The site on small ribosomal subunit protein uS15m from Laticauda laticaudata mixes lysines and arginines with exposed methionines, leucines and a proline-rich loop. A binder has to cover these greasy patches while accommodating the positive charges between them. All structures and outcomes here are computed, and none has been checked by experiment.

Target: MPGLSRKKKKREKVKMKKEQLAAKVRRSPSDCGSAEVQVAYLTAMILTLKEHLHMHPKDKVNLTHMMIATDRRTVLLKYLRNTRYDTFENTCKQLGIEYLPPPQYRRKITRRAAVKKEFRAMVG

Starting design: MSEEEMREKLKEYVAEMRRLAKERGPQYGWLLVDMAEIVEYHIAEGKDDEDAIEMAEIVLRRVNR

The predicted pose of the binder on its target:
């Protein structure tokens, strides 16, 4: 009865994809914590979740997992773009992440008169 | 909603998500591209239209508010 082997096979596939992608961006064999390696791990998770949602579109729990993983990856990608731009470009190129240009500045000249903020540190 | 209306709504959502991804940049853009690809897959397969609509609406609601 192959039931347990199917779960193991799925987890092993994800692990293989994580290592495959991490190898493309890793700076040294011991690098397991850098932002670009974390982006690679999250990309592998996102790709696996997209394949799952193709087959199981009713699975809103895994939709939520994909959205969380994408949010985490976006934070790391924005960090890399702002601090180590060459690494950011290489990471997107190696992992097949579509390059999105920096946001066009849209003047949000909205009325802020209703904002009752005790924090003046909020960036406008 | 008929199957034809749902299919048209899905196409409208894909177009909106891809447009927003280019306009809003990376803050939400990578999520919008990923969801557009999932919805396009379901359009091409011609099944699960209601679930695809729900997924698209969840993402658009998050991005817009």

The starting design, a 65-residue minibinder, is the first lead. It meets the target mainly through its second and third helices.

## Variant 1: A21I+P26E+M55F

Binder A21 grazes target L100, P26 rests on target L100 and P103, and M55 lies against target P57 and L63. With these replacements, predicted affinity stays about where it was, and the lead is unchanged. Binder E26 pairs with target R81 and makes a backbone hydrogen bond to target P101, while F55 also reaches target L53. Leaving target L100 may offset these gains.

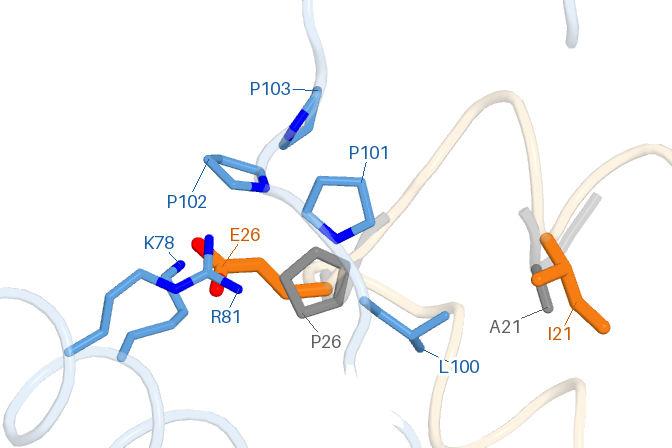
Binder P26E and A21I near target K78, R81 and L100 to P103, with old side chains gray, new ones orange and target residues blue. Here and below, any dashes link polar atoms that lie close in one sampled model; a bond that most other predictions lack is treated as absent in the text.

## Variant 2: E23R+H42L

Binder E23 has no steady contact, while H42 hydrogen-bonds to the backbone of target L53 and touches target H54 and P57. As a result of the pair, predicted affinity is lost. Both new side chains only brush the target. Leucine cannot make histidine's hydrogen bond, a plausible cause.

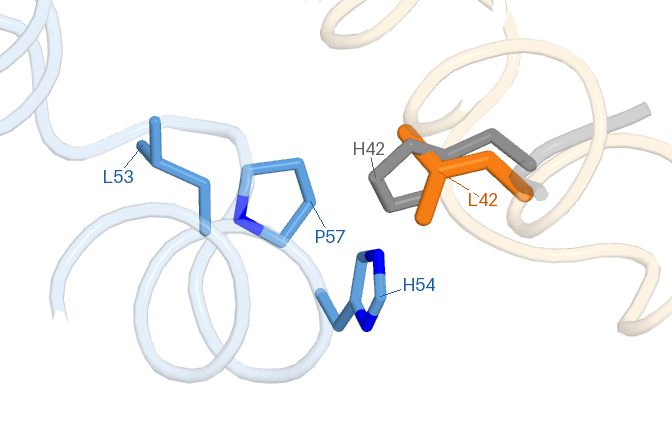
Binder H42L beside target L53, H54 and P57.

## Variant 3: L31Y+H42Y+R62Y

Binder L31 sits on target M67 and T70, H42 bonds to target L53, and R62 touches target M67 and pairs with target D71. Carrying these tyrosines, the design is predicted to bind far more weakly than the current lead. The pose shifts, the bond to target L53 disappears, and binder W30 leaves target L100. Binder Y62 hydrogen-bonds to target D71, but the combined bulk may not fit.

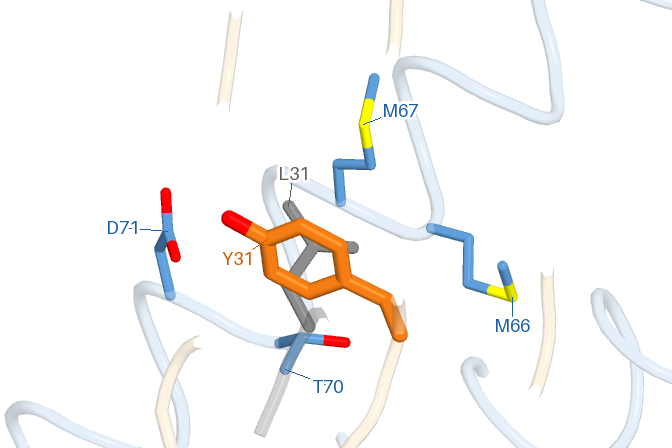
Binder L31Y with target M66, M67, T70 and D71.

## Variant 4: P26F+D51A

Binder P26 touches target L100 and P103, and D51 touches target P57 and K58. With P26F+D51A, predicted affinity rises, making this the current lead. Binder F26 spreads over target K78, R81 and L100 to P103, with a backbone hydrogen bond to target P101, while A51 stays on target P57. Glutamate made that bond too, so the ring's broad nonpolar cover is a likelier explanation, though D51A may contribute.

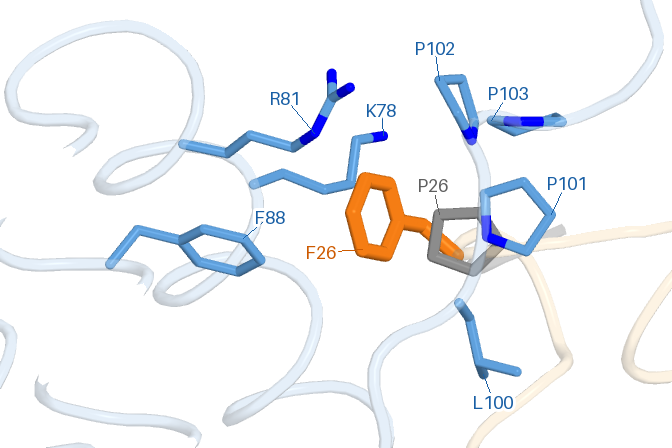
Binder P26F among target K78, R81, F88 and L100 to P103.

## Variant 5: G29A+Y41R

Binder G29 is just within reach of target L100, and Y41 leans on target H54. These replacements cost predicted affinity. Binder A29 settles on target L100 and R41 gains a salt bridge to target E51, but binder I38 leaves target H54 and H42 loses its bond to target L53. The new ion pair may not repay that disturbance.

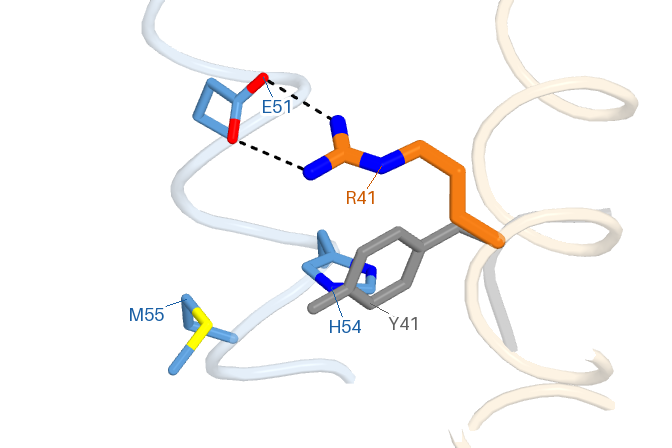
Binder Y41R with target E51, H54 and M55.

## Variant 6: D34N+E37V+E54D

Binder D34 and E37 both form salt bridges with target K50, while binder E54 grazes target K60. Carrying these replacements, the binder is expected to be much weaker than the current lead. The prediction yields no reliable arrangement, so new contacts cannot be read. Removing both acids from target K50 is a possible cause.

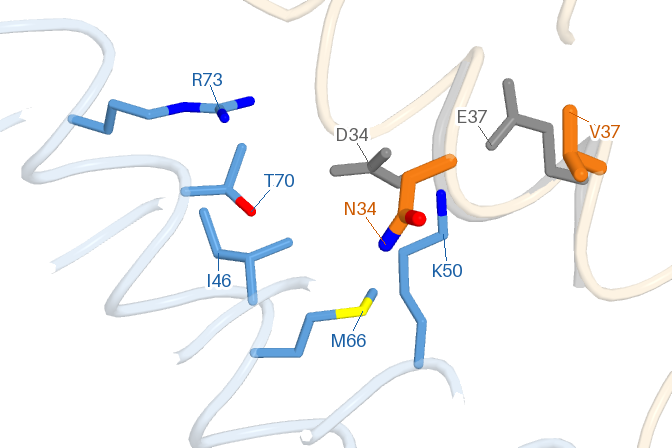
Binder D34N and E37V, laid onto the earlier pose, near target I46, K50, M66, T70 and R73.

## Variant 7: M17F+Q27E+R62Y

Binder M17 has no steady contact, Q27 touches target P103, and R62 meets target M67 and D71. With all three replaced, computed affinity rises, and this becomes the current lead. Binder E27 adds a salt bridge to target K78, Y62 covers target M67 and hydrogen-bonds to target D71, and F17 stays off the target. Either new polar contact could help. R62Y also appeared in variant 3, which suggests that its companions caused that loss.

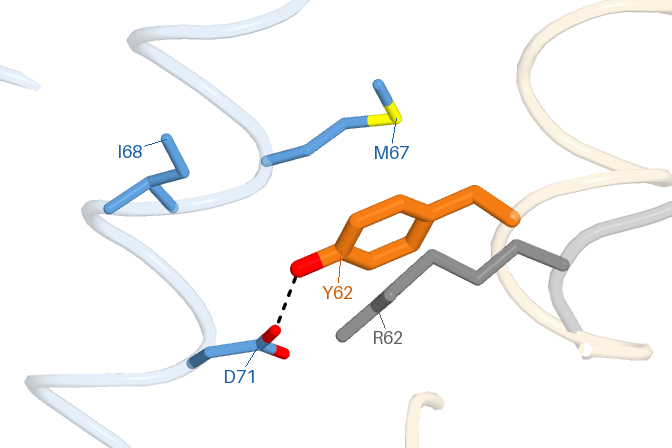
Binder R62Y beside target M67, I68 and D71.

## Variant 8: Y41H+E54P+Y62F

Binder Y41 touches target H54, binder E54 pairs with target K60, and Y62 bonds to target D71. As a result of these replacements, modelled affinity drops. Binder H41 keeps its neighbour, P54 has no steady contact, and F62 retains only target M67. The missing hydroxyl may matter, as may a proline straining the third helix.

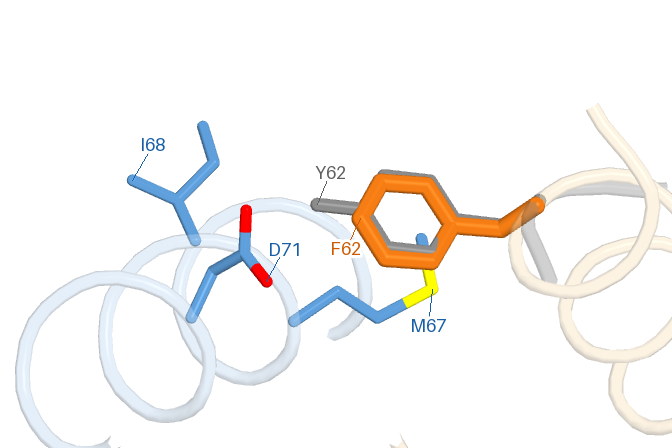
Binder Y62F beside target M67, I68 and D71.

## Variant 9: D48R+E54A

Binder D48 brushes target P57 and K58, and E54 pairs with target K60. Carrying D48R+E54A, the design is predicted to bind about as well as the current lead, which stays. Binder R48 rests on target P57 but brings like charge near target K58, and A54 loses contact. The salt bridge to target K60 appears dispensable.

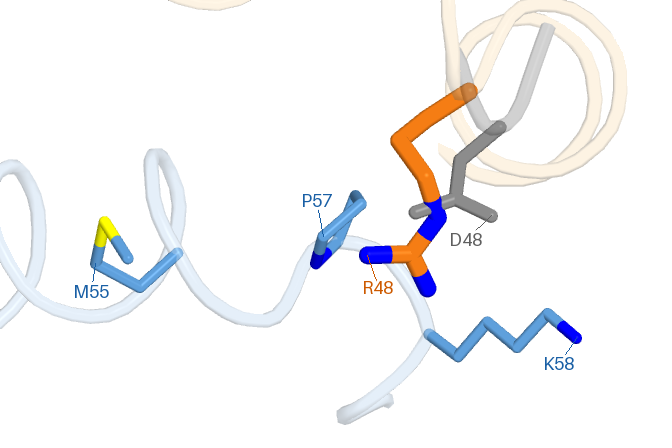
Binder D48R near target M55, P57 and K58.

## Variant 10: R24L+D34Y

Binder R24 skims target P102 and P103, while D34 pairs with target K50 and touches target M66. With this pair, predicted affinity holds roughly level, and neither replacement is kept. Binder L24 remains peripheral, while Y34 lies against target I46 and K50 and hydrogen-bonds to target R73. These contacts may compensate for the lost charge, especially with binder E37 still present.

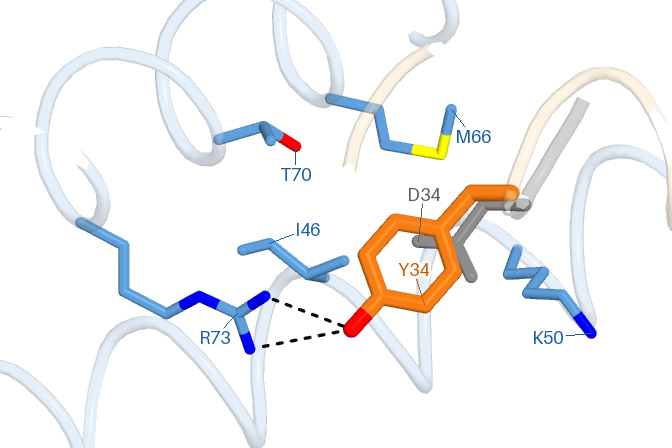
Binder D34Y among target I46, K50, M66, T70 and R73.

## Variant 11: K22Q+R65E

Binder K22 grazes target Q104, and R65 forms a salt bridge with target D71. Some predicted affinity is lost through these replacements. Neither new residue holds a contact, and the backbone bonds from binder E23 to target Q104 and binder F26 to target P101 vanish. Loosening along the target's loop may explain the loss, though neither replacement is isolated.

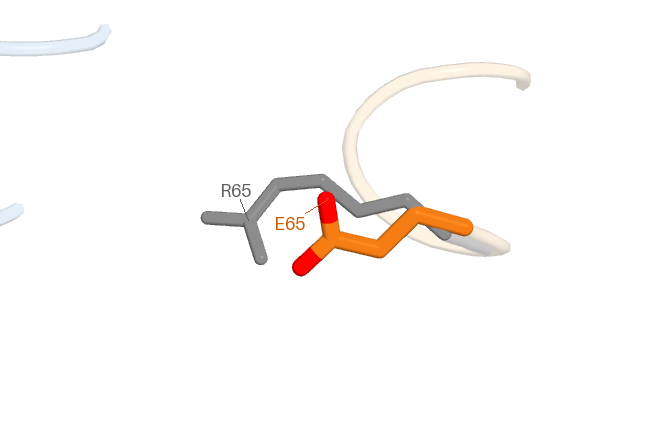
Binder R65E, with the old binder laid onto the new pose and no target residue close enough to draw.

## Variant 12: E27Q+E37M+R65L

Binder E27, E37 and R65 pair with target K78, K50 and D71, respectively. Carrying these neutral replacements, the binder is expected to be about as strong as the current lead, which remains. Those salt bridges go, but binder L65 nestles against target V115, K116 and F119, and Y28 hydrogen-bonds to target K116. The new contacts may balance the lost ones.

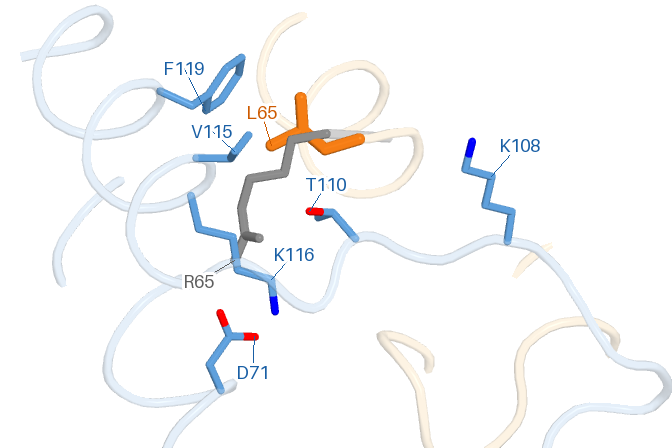
Binder R65L with target D71, K108, T110, V115, K116 and F119.

## Variant 13: R24K+Y41L

Binder R24 skims target P102 and P103, and Y41 leans on target H54. With R24K+Y41L, predicted affinity falls. Binder K24 stays marginal and L41 still touches target H54, but H42 moves its hydrogen bond from target L53 to H54 and leaves target P57. Every variant replacing binder Y41 has fared worse, hinting that tyrosine steadies this patch, although it was never changed alone.

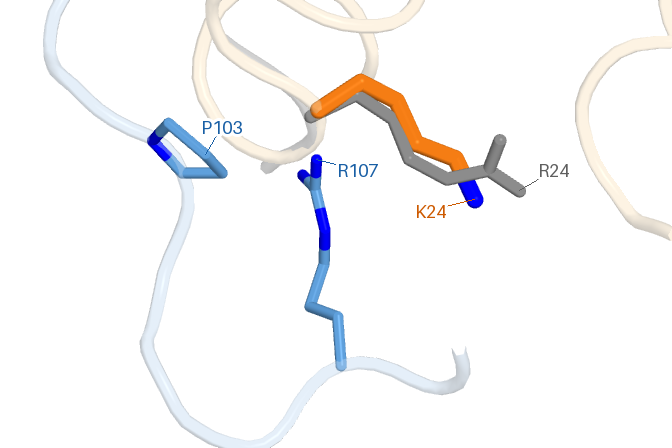
Binder R24K near target P103 and R107.

## Variant 14: V33Y+R65D

In the current lead, binder V33 has no steady contact and R65 pairs with target D71. These replacements bring a gain in predicted affinity, and the variant takes the lead. Binder Y33 reaches target L100, while D65 gives up the salt bridge and only brushes target K116. Since an acid at binder position 65 accompanied a loss in variant 11, the added ring is the likelier contributor.

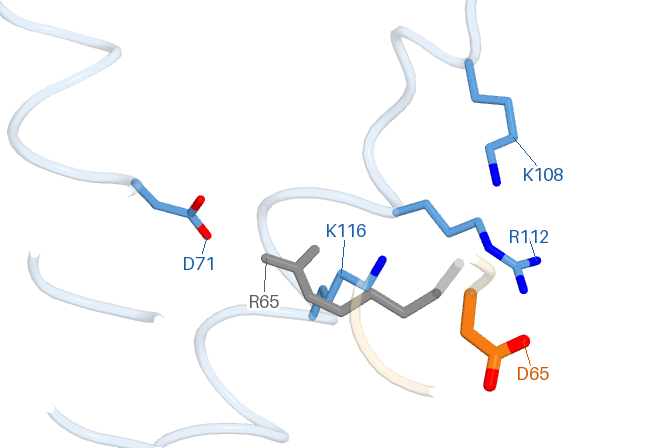
Binder R65D with target D71, K108, R112 and K116.

## Variant 15: E37F+V63T

Binder E37 now only grazes target K50, as V63 does target K116. Carrying E37F+V63T, the design is predicted to be far weaker than the current lead. No trustworthy complex emerges, and such light contacts do not explain why. Methionine was tolerated at binder position 37, so lost charge alone seems insufficient.

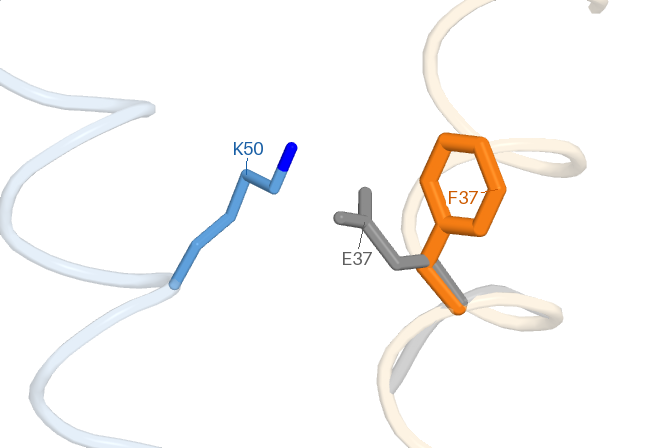
Binder E37F, laid onto the earlier pose, beside target K50.

## Variant 16: G25V+E27D+I38V

Binder G25 skirts target L100 to P103, E27 pairs with target K78 and touches P103, and I38 fits among target K50, L53, H54 and M66. With these replacements, computed affinity declines. The pose shifts and the backbone bonds to target P101 and Q104 break. Binder D27 keeps its salt bridge, V25 has no steady contact, and V38 misses target L53 and M66. Both a stiffer binder loop and thinner packing could be responsible.

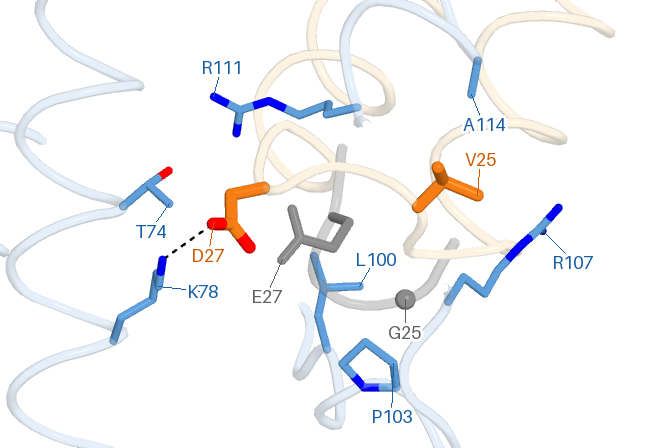
Binder E27D and G25V near target T74, K78, L100, P103, R107, R111 and A114.

## What this target wants

The best design is variant 14, carrying M17F+P26F+Q27E+V33Y+D51A+R62Y+R65D. It is predicted to bind far better than the start, with a confidently modelled interface.

Final design: MSEEEMREKLKEYVAEFRRLAKERGFEYGWLLYDMAEIVEYHIAEGKDDEAAIEMAEIVLRYVND

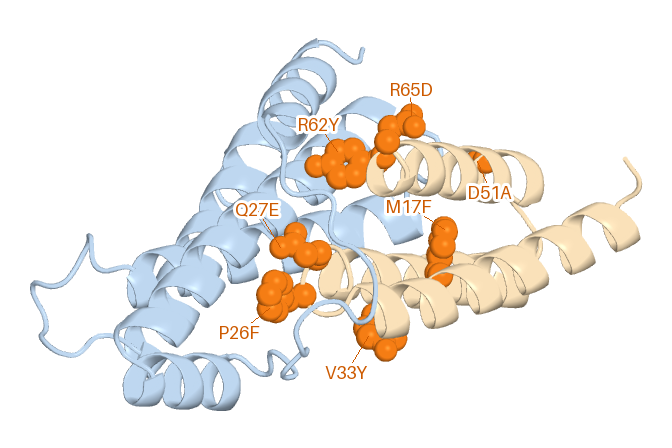
The final complex, with the target pale blue, the binder pale orange and side chains that differ from the start as orange spheres.

The predictions favor aromatic cover around the target's proline-rich loop: binder F26 over target P101 to P103, and Y33 on target L100. Binder W30, never varied, fills the space among target T74, L77, I97 and L100. Along the target's helices, they favor nonpolar side chains at binder L31, I38, M55 and I58, with Y41 and H42 retained around target H54 and L53. Tyrosine at binder 62 both covers target M67 and bonds to target D71.

Acids at binder 27 and 34 suit target K78 and K50, although individual salt bridges seem exchangeable for other contacts. Binder 48 and 65 tolerate varied chemistry, and 54 accepts alanine. The changes to avoid, all inferred from combined replacements, are removing both acids facing target K50, replacing binder Y41 or H42, placing phenylalanine at 37 or proline at 54, shortening I38, and disturbing the backbone bonds to target P101 and Q104.